The target is a flowering-plant homolog of translationally controlled tumor protein, and the binder is a nanobody.

Target sequence: MLVYQDLLSGDELLSDSFTYKELENGVLWEVEGKWVTQGPVDVDIGANPSAEGGEDESVDDTAVKVVDIVDTFRLQEQPPFDKKSFVSYIKKYIKNLTAVLEPEKADEFKKGVEGATKFLLSKLKDLQFFVGESMKDDASVAFAYYKDGATNSTFLYFSHGLKEIKC

Starting nanobody, numbered sequentially rather than by an antibody scheme: EVQLVESGGGLVQAGGSLRLSCAASGFTLSNQFAYWYRQAPGKEREWVAAINYNGGITYADSVKGRFTISRDNSKNTVYLQMNSLKPEDTAVYYCNVLAKIKPGRYLEYWGQGTQVTVSS

Predicted complex (target, then binder):
């Protein structure tokens, strides 16, 4: 089993259980995220989950849904970026990633990252943003959106930010 | 109690228009995923349109350019404006909402459905 670990945070973000396609000359990996159903159970209610009343009313017909990638790797959804925040994040990410990549890989990333960034910017208002379980700042982000005609999400990763770990 | 109640269905001639409504109670629709599905007799339920949590909108190919999904947060309602209706649009239309309970986890709600019948 292969796990893809974030080079910047050490968090596990993906595995070979998920098929990816290459985009933007291999700079982006595209992975389908599927909704999976967890049984109708009360979710964690350690905090007051609703001050407005019972969460235990009639959940027999209600299923808990989660995206398989998010559930498997315990990805943490973040607030959306606006354009300014996204550009700032990407500039820091490029700097931090190229500092830890082997020179040949850093060159590959630099050649393709502009195209990948333009692709992400064209979808910016439709993106969801996920970070690894540790929620480390300025680490890799998995970007998710819905393609036309799809009810399942599409996840995008910067491939150069992922380290293959044999388990 | 959480409920989704669809309305606005009915009988219409081909080329006509209908506006479906899905009124939510017991939670707020803002920043939730909202979907319309339909099911024709003897067929599997098929997806029609979606608003994702940040307001992004997608459509099935079969309805692009004819149907418009929208959300009015002040009325806690999702709409499906259906124009240029065809007999093959005849189905029960269902509202489906994924309501976030915490990051990455959603409760799924379905309405009871509203019948749309398009005569030729």
């Amino acid at each position: 089993m292969l796990v893809y670990q974030d080079l910047l945070s050490g968090d596990e973000l993906l595995s070979d259980s998920f098929t990816y396609k290459e985009l933007e000359n291999g700079v982006l990996w595209e992975v389908e995220g599927k909704w999976v159903t967890q049984g109708p159970v009360d979710v964690d209610i350690g905090a007051n989950p609703s001050a407005e009343g019972g969460e235990d009313e009639s959940v027999d017909d209600t299923a808990v849904k989660v995206v398989d990638i998010v559930d498997t790797f315990r990805l943490q959804e973040q607030p959306p970026f606006d354009k300014k925040s996204f550009v700032s994040y990407i500039k820091k990410y490029i700097k931090n990633l190229t500092a830890v990549l082997e020179p040949e890989k850093a060159d590959e990333f630099k050649k393709g990252v502009e195209g990948a960034t333009k692709f992400l910017l064209s979808k910016l208002k439709d993106l969801q943003f996920f970070v690894g379980e540790s929620m480390k700042d300025d680490a890799s982000v998995a970007f998710a959106y819905y393609k036309d005609g799809a009810t399942n999400s599409t996840f995008l990763y910067f491939s150069h930010g992922l380290k293959e770990i044999k388990c | 109690e959480v409920q989704l109640v669809e309305s606005g269905g009915g009988l219409v001639q081909a080329g006509g228009s209908l506006r479906l409504s899905c009124a939510a109670s017991g939670f707020t629709l803002s920043n939730q995923f909202a979907y319309w599905y339909r099911q024709a007799p003897g067929k599997e339920r098929e997806w029609v349109a979606a608003i994702n949590y940040n307001g992004g909108i997608t459509y099935a190919d079969s309805v692009k350019g004819r149907f418009t999904i929208s959300r009015d947060n002040s009325k806690n309602t999702v709409y499906l404006q259906m124009n240029s209706l065809k007999p093959e649009d005849t189905a029960v239309y269902y509202c489906n909402v994924l309501a976030k309970i915490k990051p990455g986890r959603y409760l799924e709600y379905w309405g009871q459905g509203t019948q749309v019948t398009v005569s030729s």

The site includes the target's Trp35, a stretch from Thr62 to Val66, helix residues Lys125 and Asp126, and a loop from Tyr146 to Thr151. At the start, the binder's CDR3 lies along the first stretch, while CDR2 and nearby framework meet the loop. None of these nanobodies has been made or assayed, so all structures and binding effects are predictions. Each design is built on the best so far, called the working design.

Is F33W expected to increase the binder's affinity for the target?

Result: No, a decrease is expected, and the starting sequence remains the working design. The binder's Phe33, in CDR1, rests against the target's Trp35 and Tyr146. With tryptophan, the complex cannot be modelled reliably; the double ring may be too bulky here.

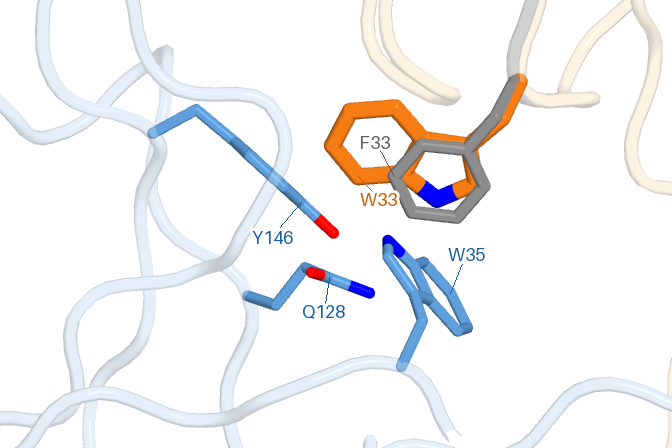
F33W laid onto the earlier pose near the target's Trp35, Gln128 and Tyr146, with the old side chain gray, the new one orange and target residues blue. Only one of the repeated predictions is pictured each time, with dashes for its possible hydrogen bonds; a bond that most other predictions lack is treated as absent in the text.

Should I expect F33Y to leave binding intact, or change it?

Result: Change it, for the worse, according to the prediction, so Phe33 stays. Tyrosine adds only a hydroxyl to the ring touching the target's Trp35 and Tyr146, yet no dependable pose emerges in this background to show why it suffers.

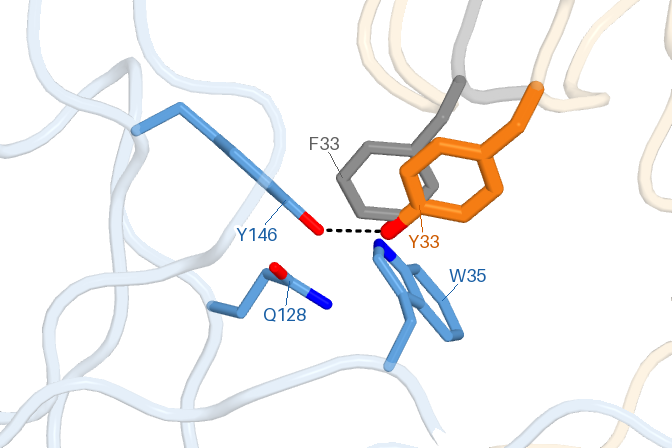
F33Y near the target's Trp35, Gln128 and Tyr146.

If I101S were adopted, would it be worth keeping for binding?

Result: Yes, predicted binding improves, and it joins the working design. Neither isoleucine nor serine at this CDR3 position touches the target consistently. The pose shifts, however, and the binder's Glu108 gains side-chain contact with the target's Ala63, so the benefit may be indirect.

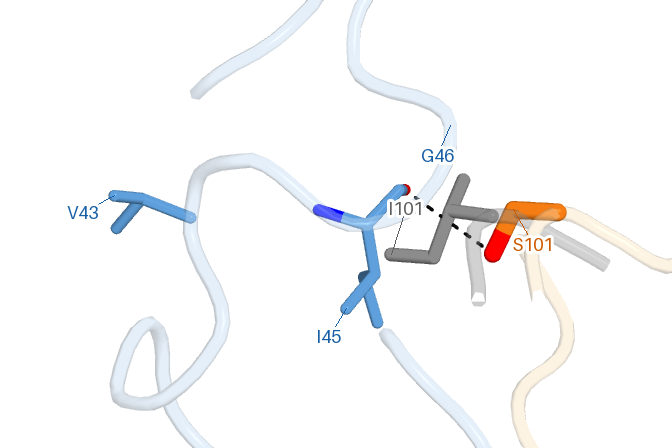
I101S with the target's Val43, Ile45 and Gly46.

Is F33L/E108G expected to increase affinity?

Result: No, a large decrease is expected, and both mutations are dropped. They remove the binder's ring beside the target's Trp35 and Tyr146, along with the CDR3 glutamate that forms a salt bridge to the target's Lys65. No reliable pose remains, and either loss could be responsible.

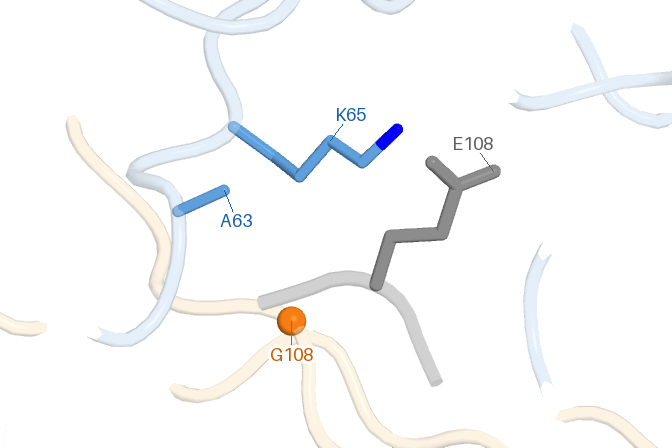
E108G beside the target's Ala63 and Lys65.

Should I expect A50I/L107D to preserve binding, or alter it?

Result: Alter it, much for the worse in the prediction, so neither is kept. The binder's Ala50, in CDR2, only grazes the target's Thr151, and its Leu107, in CDR3, leans on the target's Thr62. Isoleucine might crowd the first spot, or aspartate might bring an unwelcome charge to the second, but the new pose is too uncertain to tell.

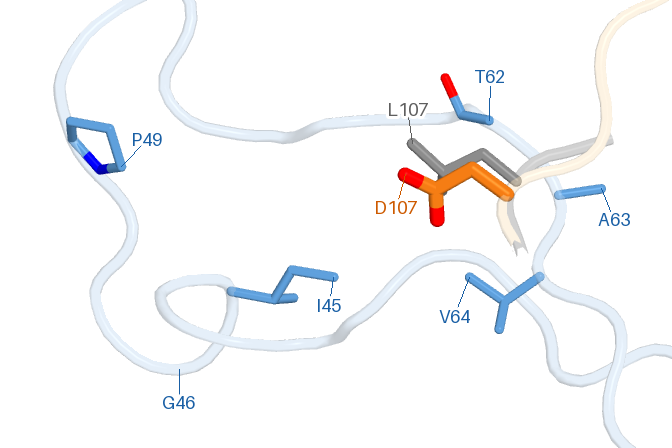
L107D among target residues including Thr62, Ala63 and Val64.

If N52L were adopted, would it be worth keeping?

Result: Yes, predicted binding improves greatly, and the working design takes it on. Both side chains at this CDR2 position lie against the target's Tyr146, but nonpolar leucine probably suits the aromatic ring better than a polar amide does. Nearby, the target's Gly149 gains packing with the binder's framework Trp47 and loses it with the binder's Thr58.

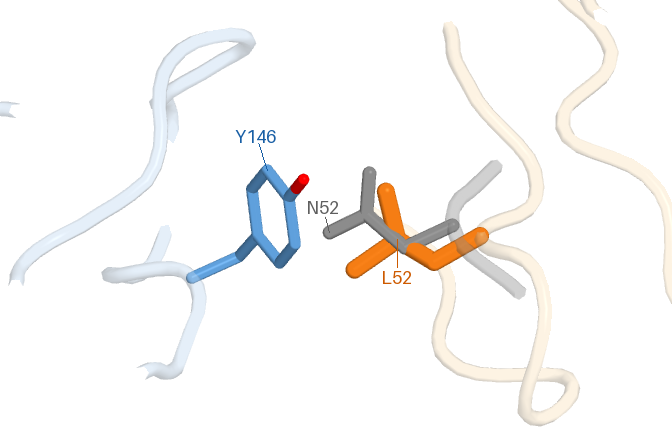
N52L beside the target's Tyr146.

Is T58N expected to raise affinity?

Result: No, little change is expected, and threonine stays. The binder's Thr58, in CDR2, hydrogen-bonds to the target's Asp148 and the backbone of Gly149. Asparagine instead rests against Asp148 and bonds to the backbone of Lys147, Gly149 and Ala150, apparently an even trade between neutral polar side chains.

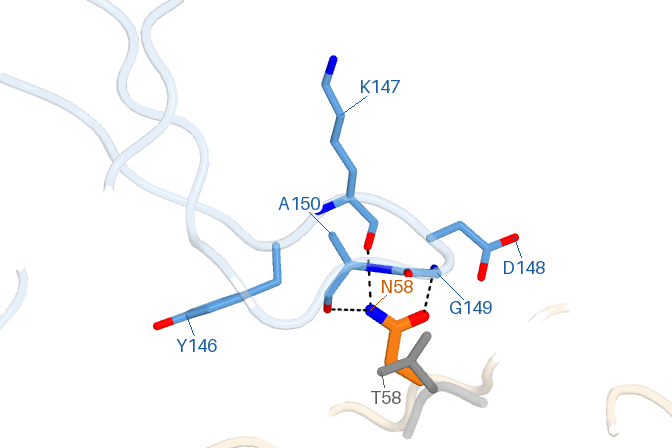
T58N along the target's loop from Tyr146 to Ala150.

Should I expect T58R/Y106L to leave binding intact, or change it?

Result: Change it, with a steep predicted decline, so the pair is discarded. Long arginine replaces the binder's compact hydrogen-bonding Thr58. Leucine replaces its CDR3 Tyr106, which lies against the target's Trp35 and shares a backbone hydrogen bond with Lys65. The complex has no trustworthy pose, and the two effects cannot be separated.

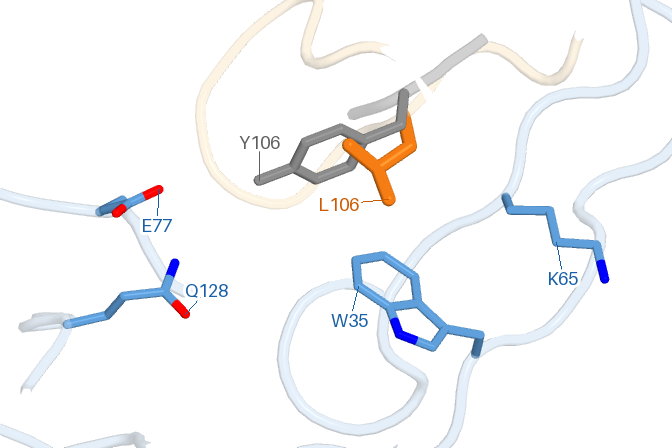
Y106L near the target's Trp35, Lys65, Glu77 and Gln128.

Would N54H/L107F be worth keeping for binding?

Result: No, predicted binding declines, and the working design is unchanged. In CDR2, the binder's Asn54 hydrogen-bonds to the target's Asp126, whereas histidine bonds to the backbone of Lys125. Phenylalanine at binder position 107 keeps the contact with the target's Thr62 and adds Val64. The contacts do not show which mutation costs more.

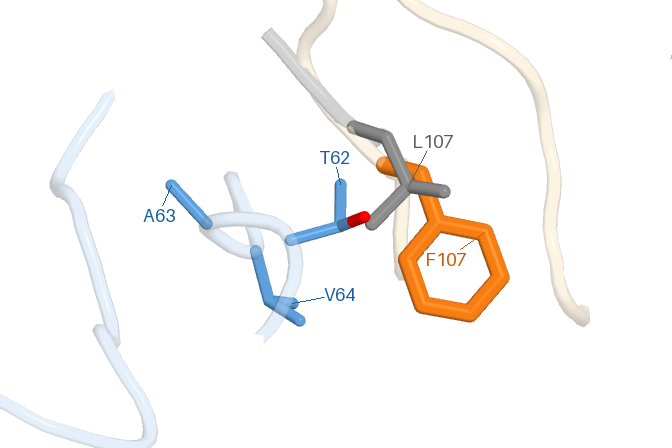
L107F beside the target's Thr62, Ala63 and Val64.

Is G56T expected to increase affinity?

Result: Yes, an increase is expected, and it enters the working design. The binder's Gly56, in CDR2, has no lasting contact, while threonine just brushes the target's Asp126. So light a touch hardly explains the gain; threonine may also steady the loop.

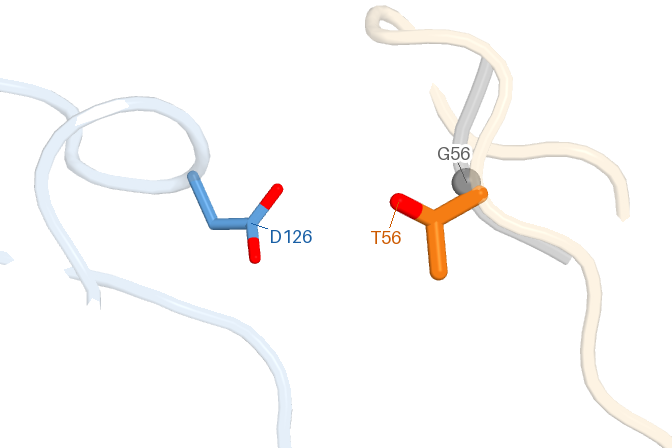
G56T near the target's Asp126.

Should I expect T58D to preserve binding, or alter it?

Result: Alter it, for the worse in the prediction, so Thr58 is retained. Aspartate keeps the hydrogen bond to the backbone of the target's Gly149, but puts a negative charge next to Asp148, formerly a hydrogen-bond partner. The binder's framework Lys64 also loses its salt bridge to Asp148. Repulsion is the likely cause.

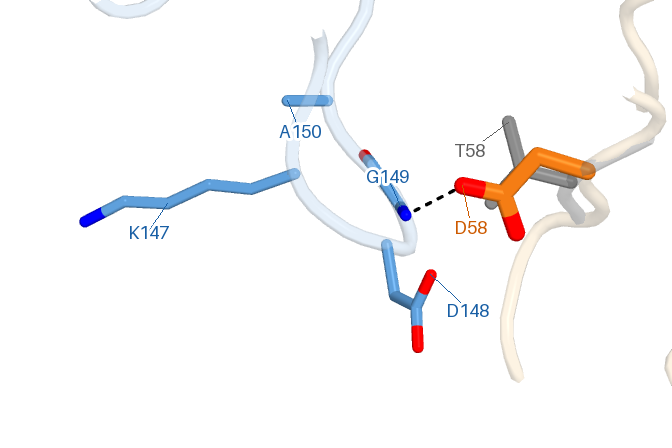
T58D beside the target's Lys147, Asp148, Gly149 and Ala150.

If F33Y/L52F were adopted, would the pair be worth keeping?

Result: Yes, predicted binding improves, and both join the working design. The binder's Tyr33 keeps the contacts with the target's Trp35 and Tyr146 and adds a hydrogen bond to Tyr146, which the binder's Phe52 also touches. This comes despite the binder's Asn54 losing its bond to the target's Asp126. F33Y alone fared worse in the starting sequence, so either its effect depends on its surroundings or Phe52 compensates for it.

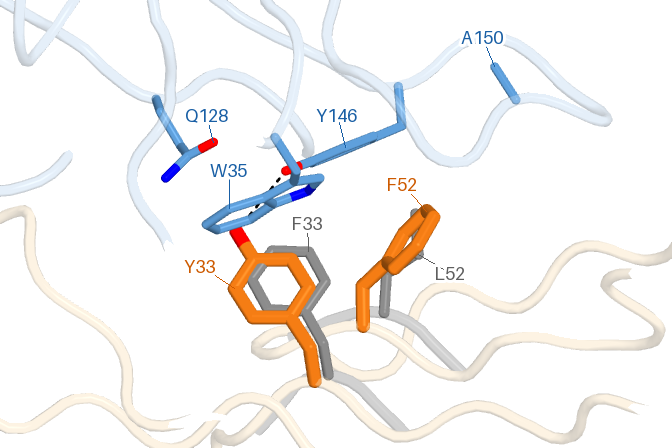
F33Y/L52F with the target's Trp35, Gln128, Tyr146 and Ala150.

Is Y106H expected to strengthen binding?

Result: No, it is expected to stay about the same, and the binder keeps Tyr106. Histidine gives up side-chain contact with the target's Lys65 but preserves the backbone hydrogen bond to it and the contact with Trp35. A smaller ring seems sufficient.

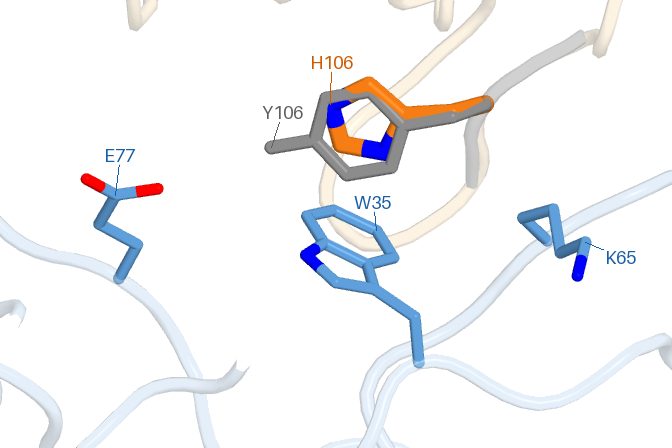
Y106H near the target's Trp35, Lys65 and Glu77.

Should I expect L98N to leave binding intact, or change it?

Result: Change it, with a large predicted loss, so leucine stays. The binder's Leu98, in CDR3, sits against the target's Trp35 and Lys65, while asparagine reaches only Lys65. Nonpolar cover for the tryptophan ring appears to matter a great deal.

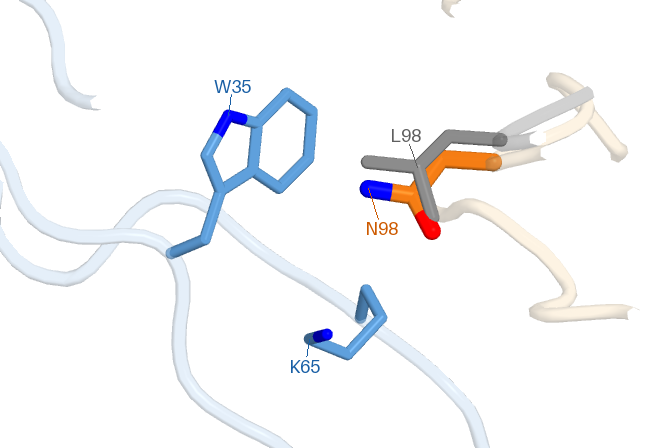
L98N beside the target's Trp35 and Lys65.

Would L107P be worth keeping for binding?

Result: Not especially; predicted binding barely changes, and it is not carried forward. The binder's Leu107 rests on the target's Thr62, whereas proline skims Thr62, Ala63 and Val64. Close packing by this side chain seems dispensable.

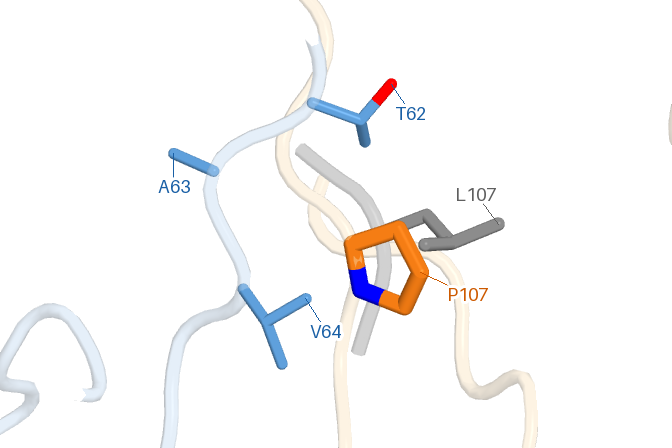
L107P along the target's Thr62, Ala63 and Val64.

Is T58A expected to increase affinity?

Result: No, a decrease is expected, and the binder again keeps Thr58. Alanine loses the hydrogen bonds to the target's Asp148 and Gly149, and only grazes Gly149. Together with the asparagine and aspartate designs, this suggests that the position needs an uncharged hydrogen-bond donor.

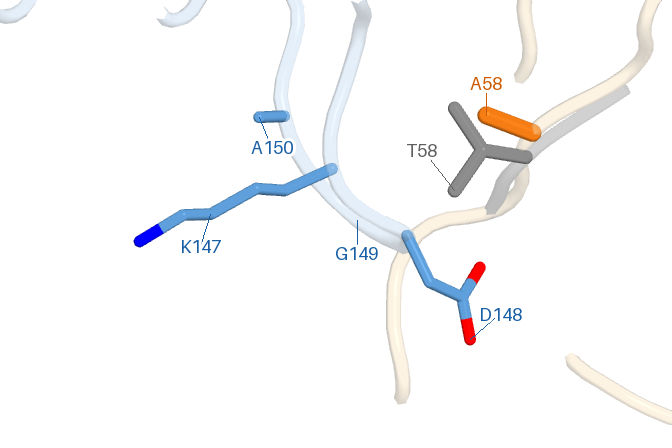
T58A beside the target's loop from Lys147 to Ala150.

Should I expect Y33D/Y106W to preserve binding, or alter it?

Result: Alter it, much for the worse in the prediction, and neither is kept. The binder's Asp33 scarcely reaches the target's Trp35 and Tyr146 and loses the hydrogen bond, while its Trp106 retains the contacts with Trp35 and Lys65. The pose shifts, and the binder's Thr58 trades its bonds to the target's Asp148 and Gly149 for one to the Ala150 backbone. Losing the ring at 33 is the likelier cause, though neither mutation is tried alone.

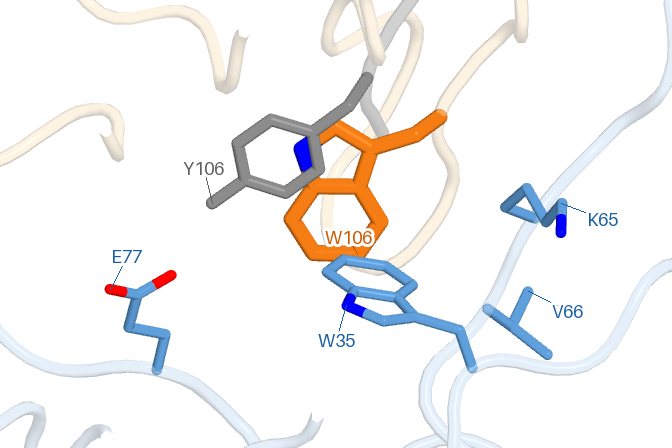
Y106W near the target's Trp35, Lys65, Val66 and Glu77.

If Y35H/F52A were adopted, would the pair be worth keeping?

Result: No, predicted binding falls sharply, and both are set aside. The binder's Tyr35, in CDR1, touches the target's Thr151, and its Phe52 lies against the target's Tyr146. Both side chains shrink, and no credible pose is left. Uncovering Tyr146 is a plausible cause, but the histidine may contribute.

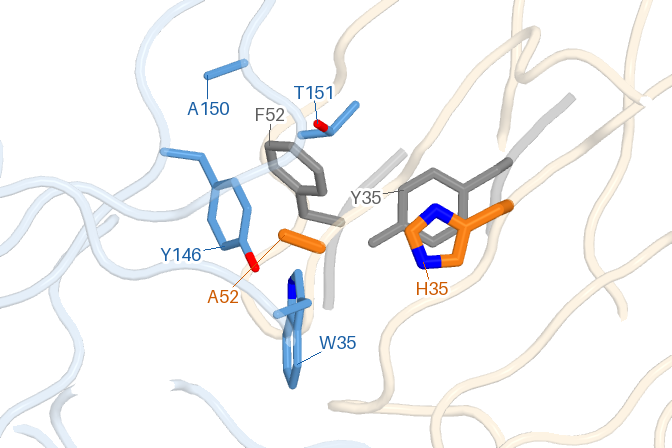
Y35H/F52A with the target's Trp35, Tyr146, Ala150 and Thr151.

The best design overall carries F33Y/N52F/G56T/I101S relative to the start. It is predicted to bind far better than the starting nanobody, and its interface is modelled with confidence.

Final sequence: EVQLVESGGGLVQAGGSLRLSCAASGFTLSNQYAYWYRQAPGKEREWVAAIFYNGTITYADSVKGRFTISRDNSKNTVYLQMNSLKPEDTAVYYCNVLAKSKPGRYLEYWGQGTQVTVSS

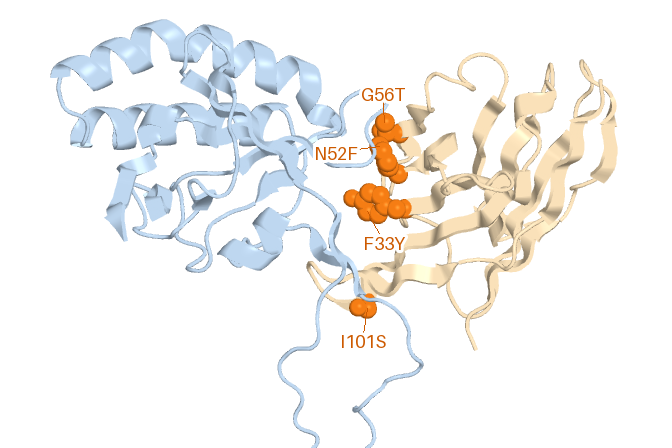
The final complex, with the target pale blue, the binder pale orange and the side chains that differ from the start as orange spheres.

The predictions favor a binder that covers the target's Trp35 and Tyr146 with nonpolar surface. That means leucine at binder position 98, leucine or phenylalanine at 52, and a six-membered aromatic ring at 33, where tyrosine is favored only in the design that also has Phe52. Tyrosine and histidine serve about equally at 106.

Around that core, the predictions favor threonine or asparagine at binder position 58 to hydrogen-bond with the target's Asp148 loop, along with threonine at 56 and serine at 101, whose benefits may be indirect. The final model also pairs the binder's Lys64, Lys100 and Glu108 with the target's Asp148, Glu77 and Lys65 respectively, and joins CDR3 by backbone hydrogen bonds to the target's Ala63 and Lys65, though no design tests these links alone. Binder position 107 tolerates proline as well as leucine.

The predictions argue against asparagine at binder positions 52 and 98, aspartate or alanine at 58, and tryptophan at 33. Removing the ring at 33 or shrinking 52 to alanine also looks risky, although that evidence comes only from paired mutations.